# Packing a minibinder against the YabA helix

A phenylalanine stands out midway along the N-terminal helix of YabA, the replication initiation control protein from Streptococcus suis. Leucines run along the helix on either side of it, with lysines toward both ends. This was the site for a 73-residue, three-helix minibinder.

Target sequence: MDKKEIFDALDDFSQNLLTTLAEVDAIKKHLQGVIDENTTLRLENSKLRERLEKEDKTGHKSSNFGKENLENIYEDGFHICTFSYGQRRDNDEPCMFCVELLNRD

Starting binder: SPPIRAVEAAGARNVLREVAKAKRVLKSVDDGDHDLRRKIRLAIKYFLLMAAAIGNSEDATPHLQSVLDAKNN

Backbone model:
């Protein structure tokens, strides 16, 4: 390479690093916003489920009422397992932990 | 956060691609051109520091500024 080509390459490297840093910062900021909203929604969903469980306890007539409600939640595309309760299932794919809970006595 | 770490890893990998390009440029520079070779090695050093900072969720701005300062020296 001649010296002009070498200095042009160094300028390109510098520009690519500026672009990379700006893109990383922009994407991280956007992702943090999505993560924060997801956390808020999960907390609100957990509070709503707690209210529904309290209503079930005060008006609960049979064990099948709670299971039917959980089946409806799962069919709507949400997790009902302990770790992911109320979170939307990725691409509505089956969750083995949820299915196990639905199949218990 | 796994999504944040994935973005950081991708950014670090992109910087490491620039390192590979800079190393190829260094190999093309005449062995007797000590000043130009020194500048390219210095840039490679700061690229590596920038990649490490991005990959470790650290501030990469000082390393970017060092690259820009070395370019203008």
């Amino acid at each position: 390479m001649d010296k002009k080509e070498i200095f042009d390459a160094l300028d390109d490297f510098s520009q690519n690093l500026l672009t990379t840093l700006a893109e990383v910062d922009a994407i991280k900021k956007h992702l943090q916003g999505v993560i924060d909203e997801n956390t808020t929604l999960r907390l609100e969903n957990s509070k709503l489920r707690e209210r529904l469980e309290k209503e079930d306890k005060t008006g609960h007539k049979s064990s099948n009422f709670g299971k039917e409600n959980l089946e409806n939640i799962y069919e709507d595309g949400f997790h009902i397992c302990t770790f992911s309760y109320g979170q939307r299932r990725d691409n509505d794919e089956p969750c083995m932990f949820c299915v196990e809970l639905l199949n218990r006595d | 956060s796994p999504p944040i770490r994935a973005v950081e890893a991708a950014g670090a990998r992109n910087v490491l691609r620039e390192v590979a390009k800079a190393k190829r440029v260094l190999k093309s520079v005449d062995d007797g051109d000590h000043d130009l070779r020194r500048k390219i090695r210095l840039a490679i050093k700061y690229f590596l520091l920038m990649a490490a900072a991005i990959g470790n969720s650290e501030d990469a701005t000082p390393h970017l500024q060092s690259v820009l300062d070395a370019k203008n020296n």

Every structure here, like every gain, loss or tie, was a computational estimate and not a measurement.

In the starting model, binder helix 1 lay along the site, with Ile4 and Glu8 at target Lys28 and with Lys21, Ala22 and Val25 around target Phe13. Helices 2 and 3 added contacts with the target's Leu10, Leu17, Leu18 and Leu21. All mutations below were in the binder, and each variant was built from and compared with the current lead, the best design up to that point.

## Around target Phe13 and Asp11

With Ala22Phe and Lys71Arg made together, predicted recognition of the target deteriorated. Binder Ala22 had rested against target Phe13, and Lys71 had formed a salt bridge with target Asp11. The variant could not be placed reliably, so its new contacts were unknown. Since arginine keeps the positive charge, crowding by the new ring at position 22 seemed the likelier problem.

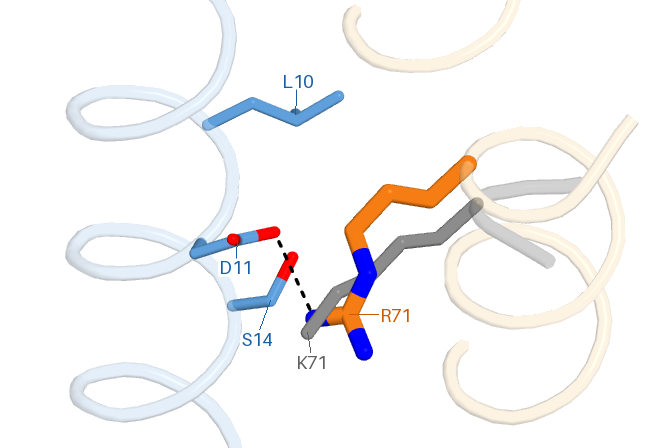
Lys71Arg near target Leu10, Asp11 and Ser14, with the old side chain gray, the new one orange and target residues blue. These views use one predicted model apiece and draw its polar contacts as dashes; only those that persist from model to model count as bonds in the text.

Modelled in complex with the target, the Ala22Met, Thr61Gln and Leu64Asp variant was seemingly a far weaker binder, with no dependable pose. Position 22 had again grown beside target Phe13, while Thr61 had only grazed target Leu21. Binder Leu64 had covered target Leu18 and Leu21, where burying an aspartate would probably be costly. The starting design remained the current lead.

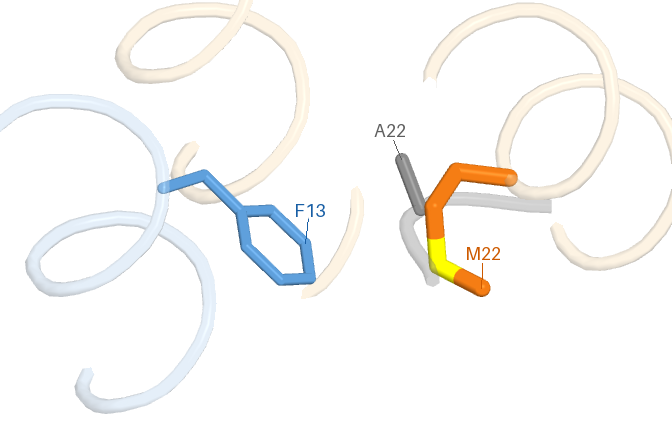
Ala22Met beside target Phe13, with the variant laid onto the earlier design's pose.

The Leu68Gln and Lys71Leu variant outperformed the current lead in predicted binding. Position 71 exchanged its salt bridge to target Asp11 for packing against target Leu10. Binder Leu68 had brushed target Ser14, and the glutamine made no lasting contact. Covering a hydrophobic side chain can be worth more than an exposed ion pair, though a polar residue at 68 may also have helped. Both mutations were carried forward.

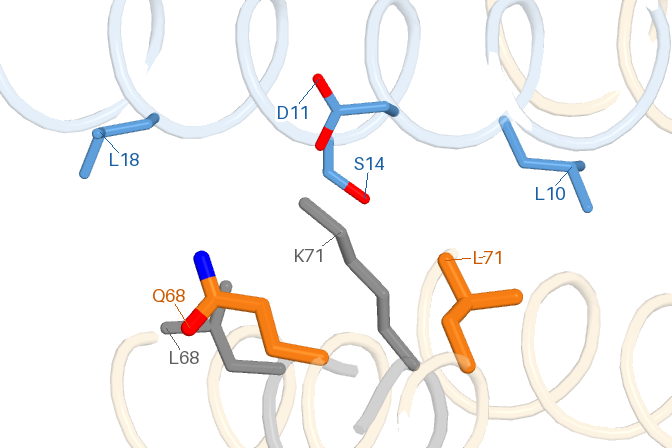
Lys71Leu and Leu68Gln with target Leu10, Asp11, Ser14 and Leu18.

Phe47Tyr, Leu64Phe and Leu71Ala, assessed against the target, gave essentially no change in computed affinity. Tyr47 kept the old ring's contacts with target Phe13 and Leu17, and Phe64 reached target Ser14 and Leu17 in addition to Leu18 and Leu21. However, Ala71 no longer held target Leu10, and binder Ala60 lost target Leu21. Gains and losses may have cancelled, and the variant was not kept.

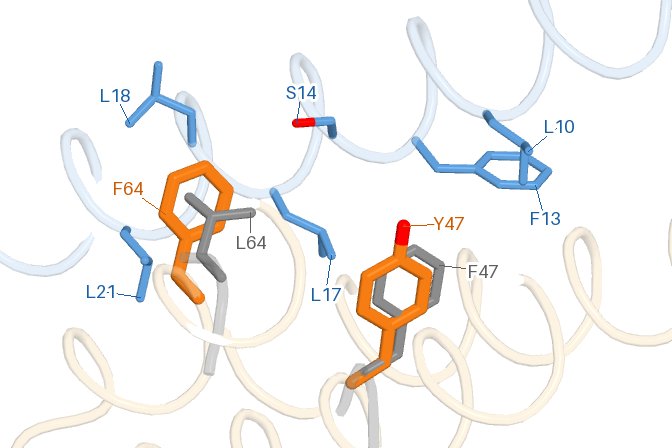
Leu64Phe and Phe47Tyr with target Leu10, Phe13, Ser14, Leu17, Leu18 and Leu21.

## The ends of the site and its central leucines

Next, Pro3Phe and Asp33Tyr were examined, and predicted binding was greatly diminished. Binder Pro3 had lightly touched target Leu31, while Asp33, in the loop after helix 1, had paired with target Lys3. No convincing complex emerged. Tyrosine cannot replace that salt bridge, but losing proline at the start of a helix could also have mattered.

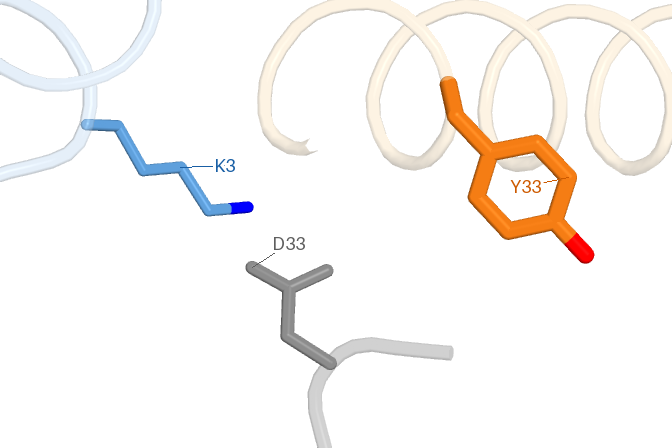
Asp33Tyr near target Lys3, superimposed on the earlier design's pose.

Put simply, Lys39Met, Thr61Phe and Val67Asp were predicted to make the binder stick much less tightly. Lys39 had had no regular partner, and Thr61 and Val67 had only skimmed target Leu21 and Ser14, respectively. Those contacts explained little, and the new pose was uncertain. Extra bulk or a poorly solvated charge might have disturbed the seating of helix 3.

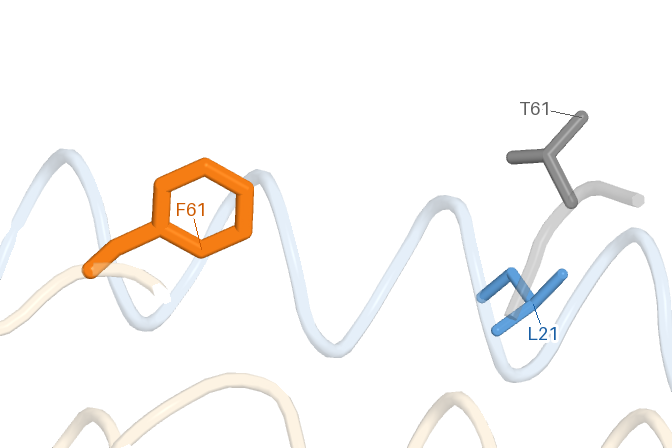
Thr61Phe near target Leu21, superimposed on the earlier design's pose.

Once Ser28His, Phe47Ala and Leu48Arg were made, predicted recognition improved greatly. His28 packed against target Met1, which serine had hardly reached, and position 48 stayed out of the interface. Ala47 only grazed target Phe13 and Leu17, where the ring had packed directly. Elsewhere, binder Glu18 gained target Phe13 as Lys21 lost it, Val25 moved from target Ile6 and Phe13 to Leu10, and binder Val67 gained target Leu17.

This rearrangement suggested that removing the ring let the helices settle differently around target Phe13, although no variant isolated that mutation. All three were carried forward.

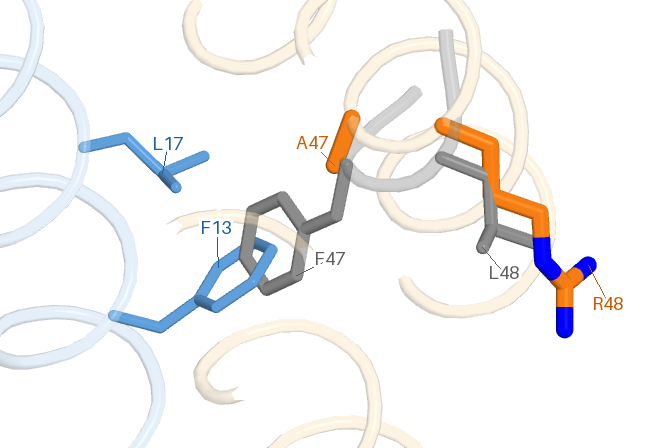
Phe47Ala and Leu48Arg with target Phe13 and Leu17.

The Pro3Glu and Ser66Lys variant, modelled with the target, seemed no different as a binder. Glu3 made fuller contact with target Leu31, while position 66 remained without a partner. Binder Val7 gained target Lys28, but Leu64 lost target Leu21. The variant was not kept, but it suggested that proline was dispensable, leaving the aromatic at position 3 or the change at 33 as suspects for the earlier loss.

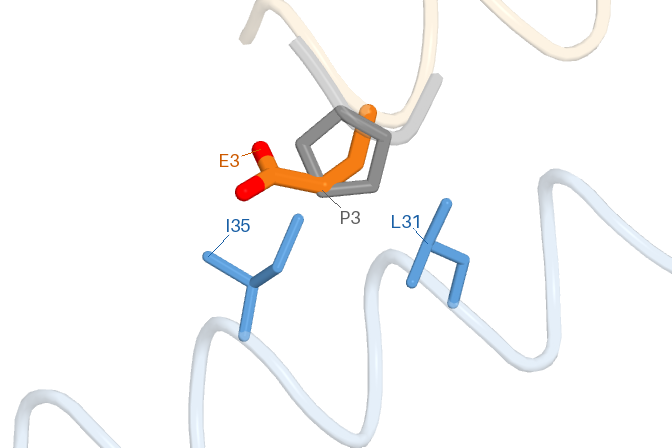
Pro3Glu beside target Leu31 and Ile35.

## The face around target Asn16 and Leu10

In predicted binding, the Glu8Arg, Glu18Gly and Leu71Asp variant fell far below the current lead, and it had no trustworthy pose. Binder Glu8 had formed a salt bridge with target Lys28, which arginine would tend to repel. Glu18 had lain across target Phe13, Asn16 and Leu17 and hydrogen-bonded to the asparagine, whereas glycine has no side chain and destabilizes helices. Leu71 had covered target Leu10 and Phe13, a poor setting for aspartate. Any of the three could have contributed.

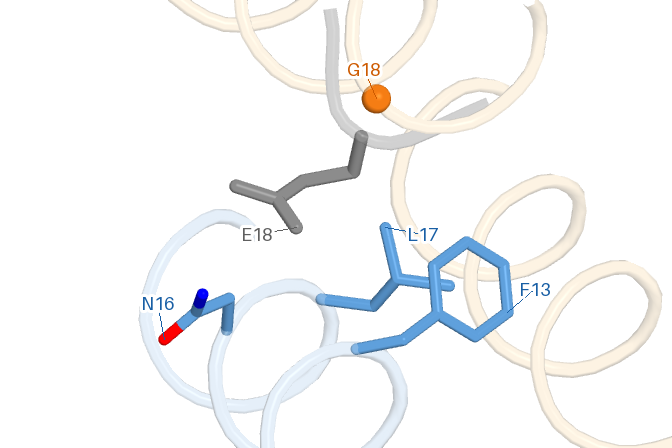
Glu18Gly with target Phe13, Asn16 and Leu17, laid onto the earlier design's pose.

Val15Met, Glu18Gln and Ala47Trp, evaluated against the target, brought a loss in computed affinity. Met15 kept target Leu17 and added Thr20. Gln18 left target Phe13 and Asn16 and hydrogen-bonded to target Thr20, while binder Asn14 lost its own bond to that threonine. Trp47 spread over target Leu10, Phe13, Ser14 and Leu17, yet binder Val25 slipped from target Leu10 back to Ile6. The large ring may have made its contacts at the expense of the surrounding fit.

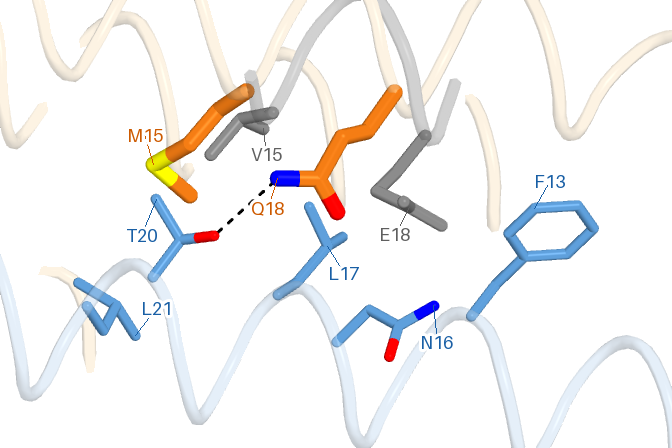
Glu18Gln and Val15Met with target Phe13, Asn16, Leu17, Thr20 and Leu21.

When Ile40Met and Gln68Ser were examined, modelled binding was essentially unaffected. Methionine packed against target Leu10 as isoleucine had, and serine gave up only glancing contacts with target Ser14 and Leu18. Binder Val25 and Leu71 both lost target Leu10, with Val25 picking up target Ile6 and Ala9. This looked like an even trade of hydrophobic contacts, and the current lead stayed.

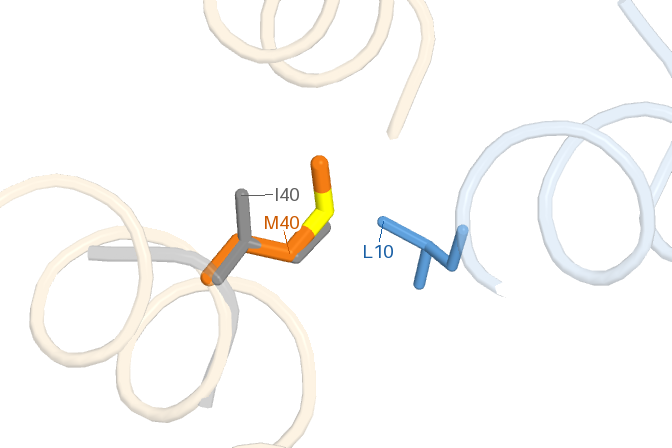
Ile40Met beside target Leu10.

In short, Glu18Leu and His28Val were expected to leave the binder sticking about as tightly as before. Leu18 retained the packing against target Phe13, Asn16 and Leu17 without the hydrogen bond, and Val28 still met target Met1. Covering that surface therefore seemed to matter more at position 18 than charge or hydrogen bonding. Neither mutation was kept.

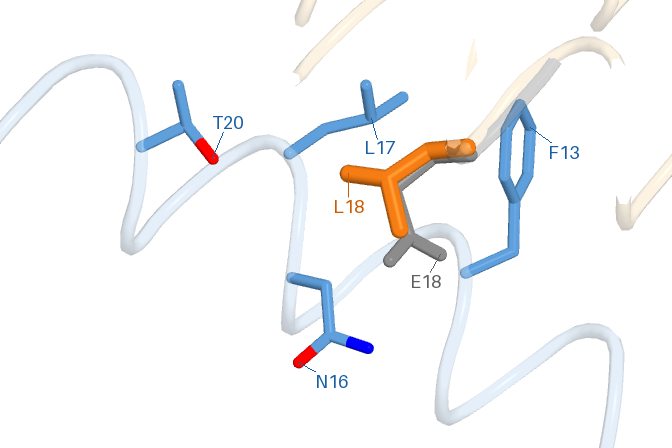
Glu18Leu with target Phe13, Asn16, Leu17 and Thr20.

## The patch at target Leu17 and Leu21

With Ala43Gln and Leu64Phe in place, predicted recognition continued much as before. Gln43 packed against target Phe13, which alanine had scarcely reached. Phe64 held target Leu17 and Leu18 but lost Leu21, as did binder Ile54 and Ala60. For a second time, an aromatic at 64 appeared to be accommodated without a net benefit, and the current lead was retained.

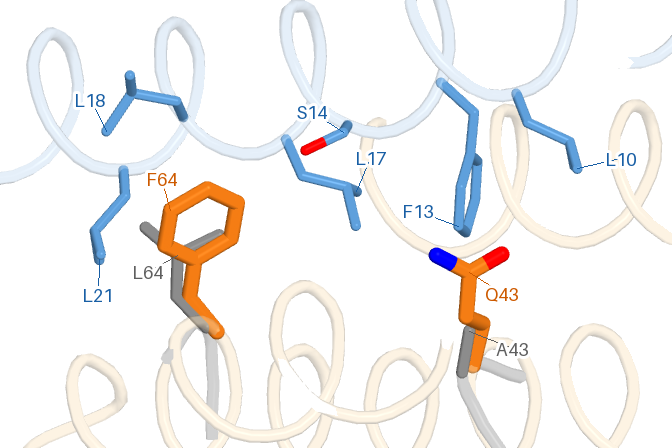
Leu64Phe and Ala43Gln with target Leu10, Phe13, Ser14, Leu17, Leu18 and Leu21.

The Asn14Met, Ala47Glu and Thr61Arg variant appeared to be a weaker binder when modelled. Met14 replaced a hydrogen bond to target Thr20 with packing, while Glu47 and Arg61 made firmer contact with target Leu17 and Leu21, respectively. Meanwhile, binder Lys21 replaced Glu18 on target Phe13, and Val25 returned from target Leu10 to Ile6, partly undoing the arrangement that had come with Ala47. Charges beside leucines, added bulk or the lost hydrogen bond could each have been responsible.

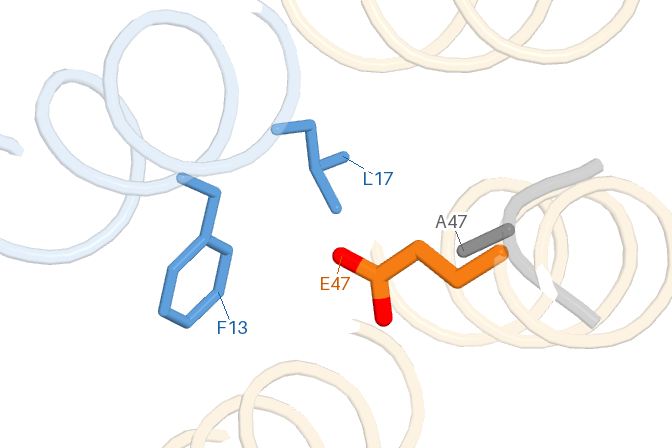
Ala47Glu beside target Phe13 and Leu17.

## Along the target helix from Phe7

The Ile4Met, Glu18Lys and Leu36Lys variant underperformed the current lead by a wide margin in predicted binding, and its placement was unreliable. Binder Ile4 had packed against target Lys28 and Ile35, and Leu36 against target Phe7. Methionine preserved the hydrophobic character at 4, so the new charge at 36 or the charge reversal beside target Asn16 seemed more plausible causes.

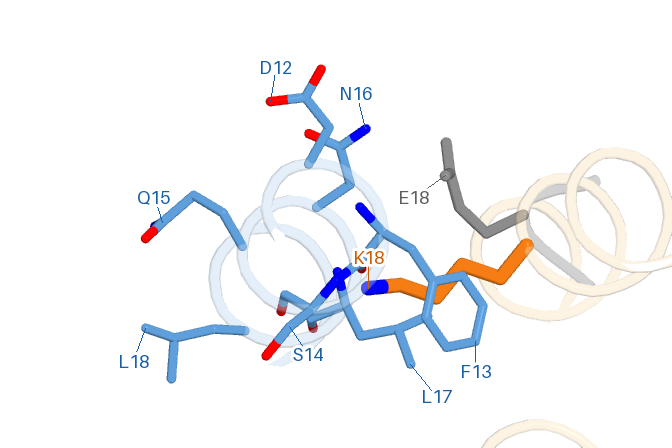
Glu18Lys with target residues Asp12 through Leu18, overlaid on the earlier design's pose.

Gly11Phe, Glu18Leu and Val19Met, assessed together, produced a large loss in computed affinity and no credible pose. Because Leu18 had been tolerated earlier, suspicion fell on its companions. Binder Gly11 had just touched target Thr20 and Val24, and Val19 had just touched target Phe13. A light contact need not mean spare room, and a ring in place of glycine may have wedged the helices apart.

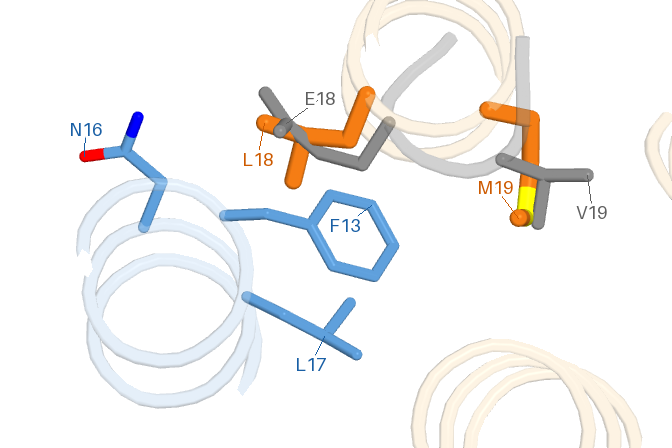
Glu18Leu and Val19Met with target Phe13, Asn16 and Leu17, overlaid on the earlier design's pose.

Leu36Met and Ala47Leu were examined next, and they sharply diminished predicted binding. Met36 kept target Phe7 and added Ile6, while Leu47 packed against target Leu17. However, binder Val25 and Ile40 both lost target Leu10, and Leu71 lost target Phe13. As with tryptophan and glutamate, enlarging position 47 coincided with Val25 leaving target Leu10. That pointed to size as a problem, though Met36 may have shared the blame.

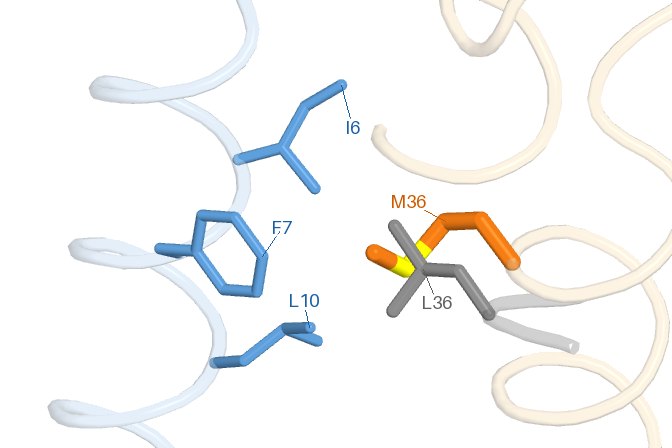
Leu36Met with target Ile6, Phe7 and Leu10.

Put simply, Lys21Ser and Ile40Asn left the binder's predicted grip about where it was. Serine dropped a marginal contact with target Asn16, and Asn40 only brushed target Leu10. Binder Val25 gained target Ala9, and Val67 gained target Phe13 as Leu71 lost it. These shifts may have offset the reduced packing at 40. The variant was not carried forward.

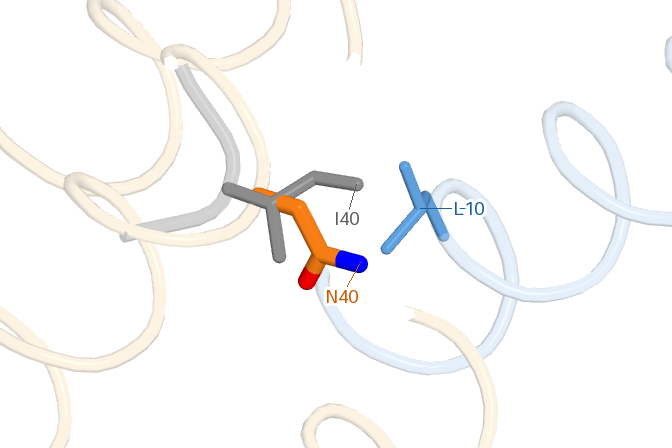
Ile40Asn beside target Leu10.

## The whole interface

The best design overall combined Ser28His, Phe47Ala, Leu48Arg, Leu68Gln and Lys71Leu, and it ranked far above the start in predicted binding.

Final binder: SPPIRAVEAAGARNVLREVAKAKRVLKHVDDGDHDLRRKIRLAIKYARLMAAAIGNSEDATPHLQSVQDALNN

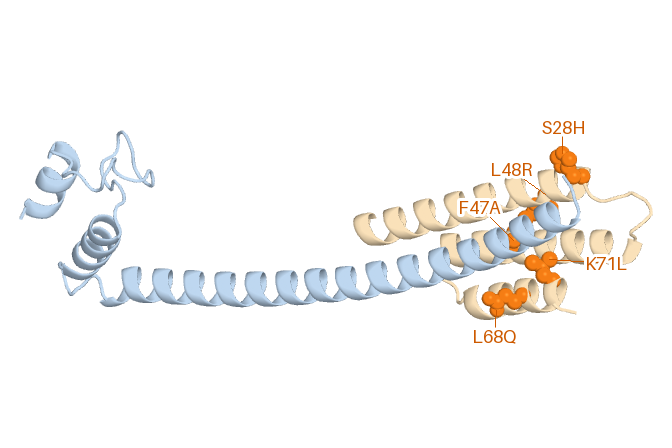
The final complex, with the target pale blue, the binder pale orange and side chains that differ from the start as orange spheres.

The predictions favored a long hydrophobic face with polar contacts at its edges. In the confidently modelled final complex, binder Val15, Met50, Ile54, Ala60, Leu64 and Val67 covered the target's Leu17 and Leu21 patch. Binder Glu18, Ala22 and Leu71 surrounded target Phe13, while Val25, Ile40 and Leu71 met target Leu10. Toward the ends, binder Ile4, Val7, Val29 and Leu36 supplied aliphatic packing, and Glu8 and Asp33 paired with target Lys28 and Lys3.

Since mutations always came in groups, the preferences at single binder positions remained inferences. The models favored alanine at 22 and 47, glycine at 11, leucine at 36, leucine or phenylalanine at 64, and glutamate or leucine at 18. Leucine at 71 accompanied a gain, although alanine was tolerated in one combination. Positions 28, 40 and 68 accepted quite different side chains.

The predictions argued against putting charges on the hydrophobic face, removing the acidic partners of the target's lysines, and enlarging the small residues at 11, 22 and 47. Around target Phe13 in particular, they favored leaving room for the neighboring side chains to pack.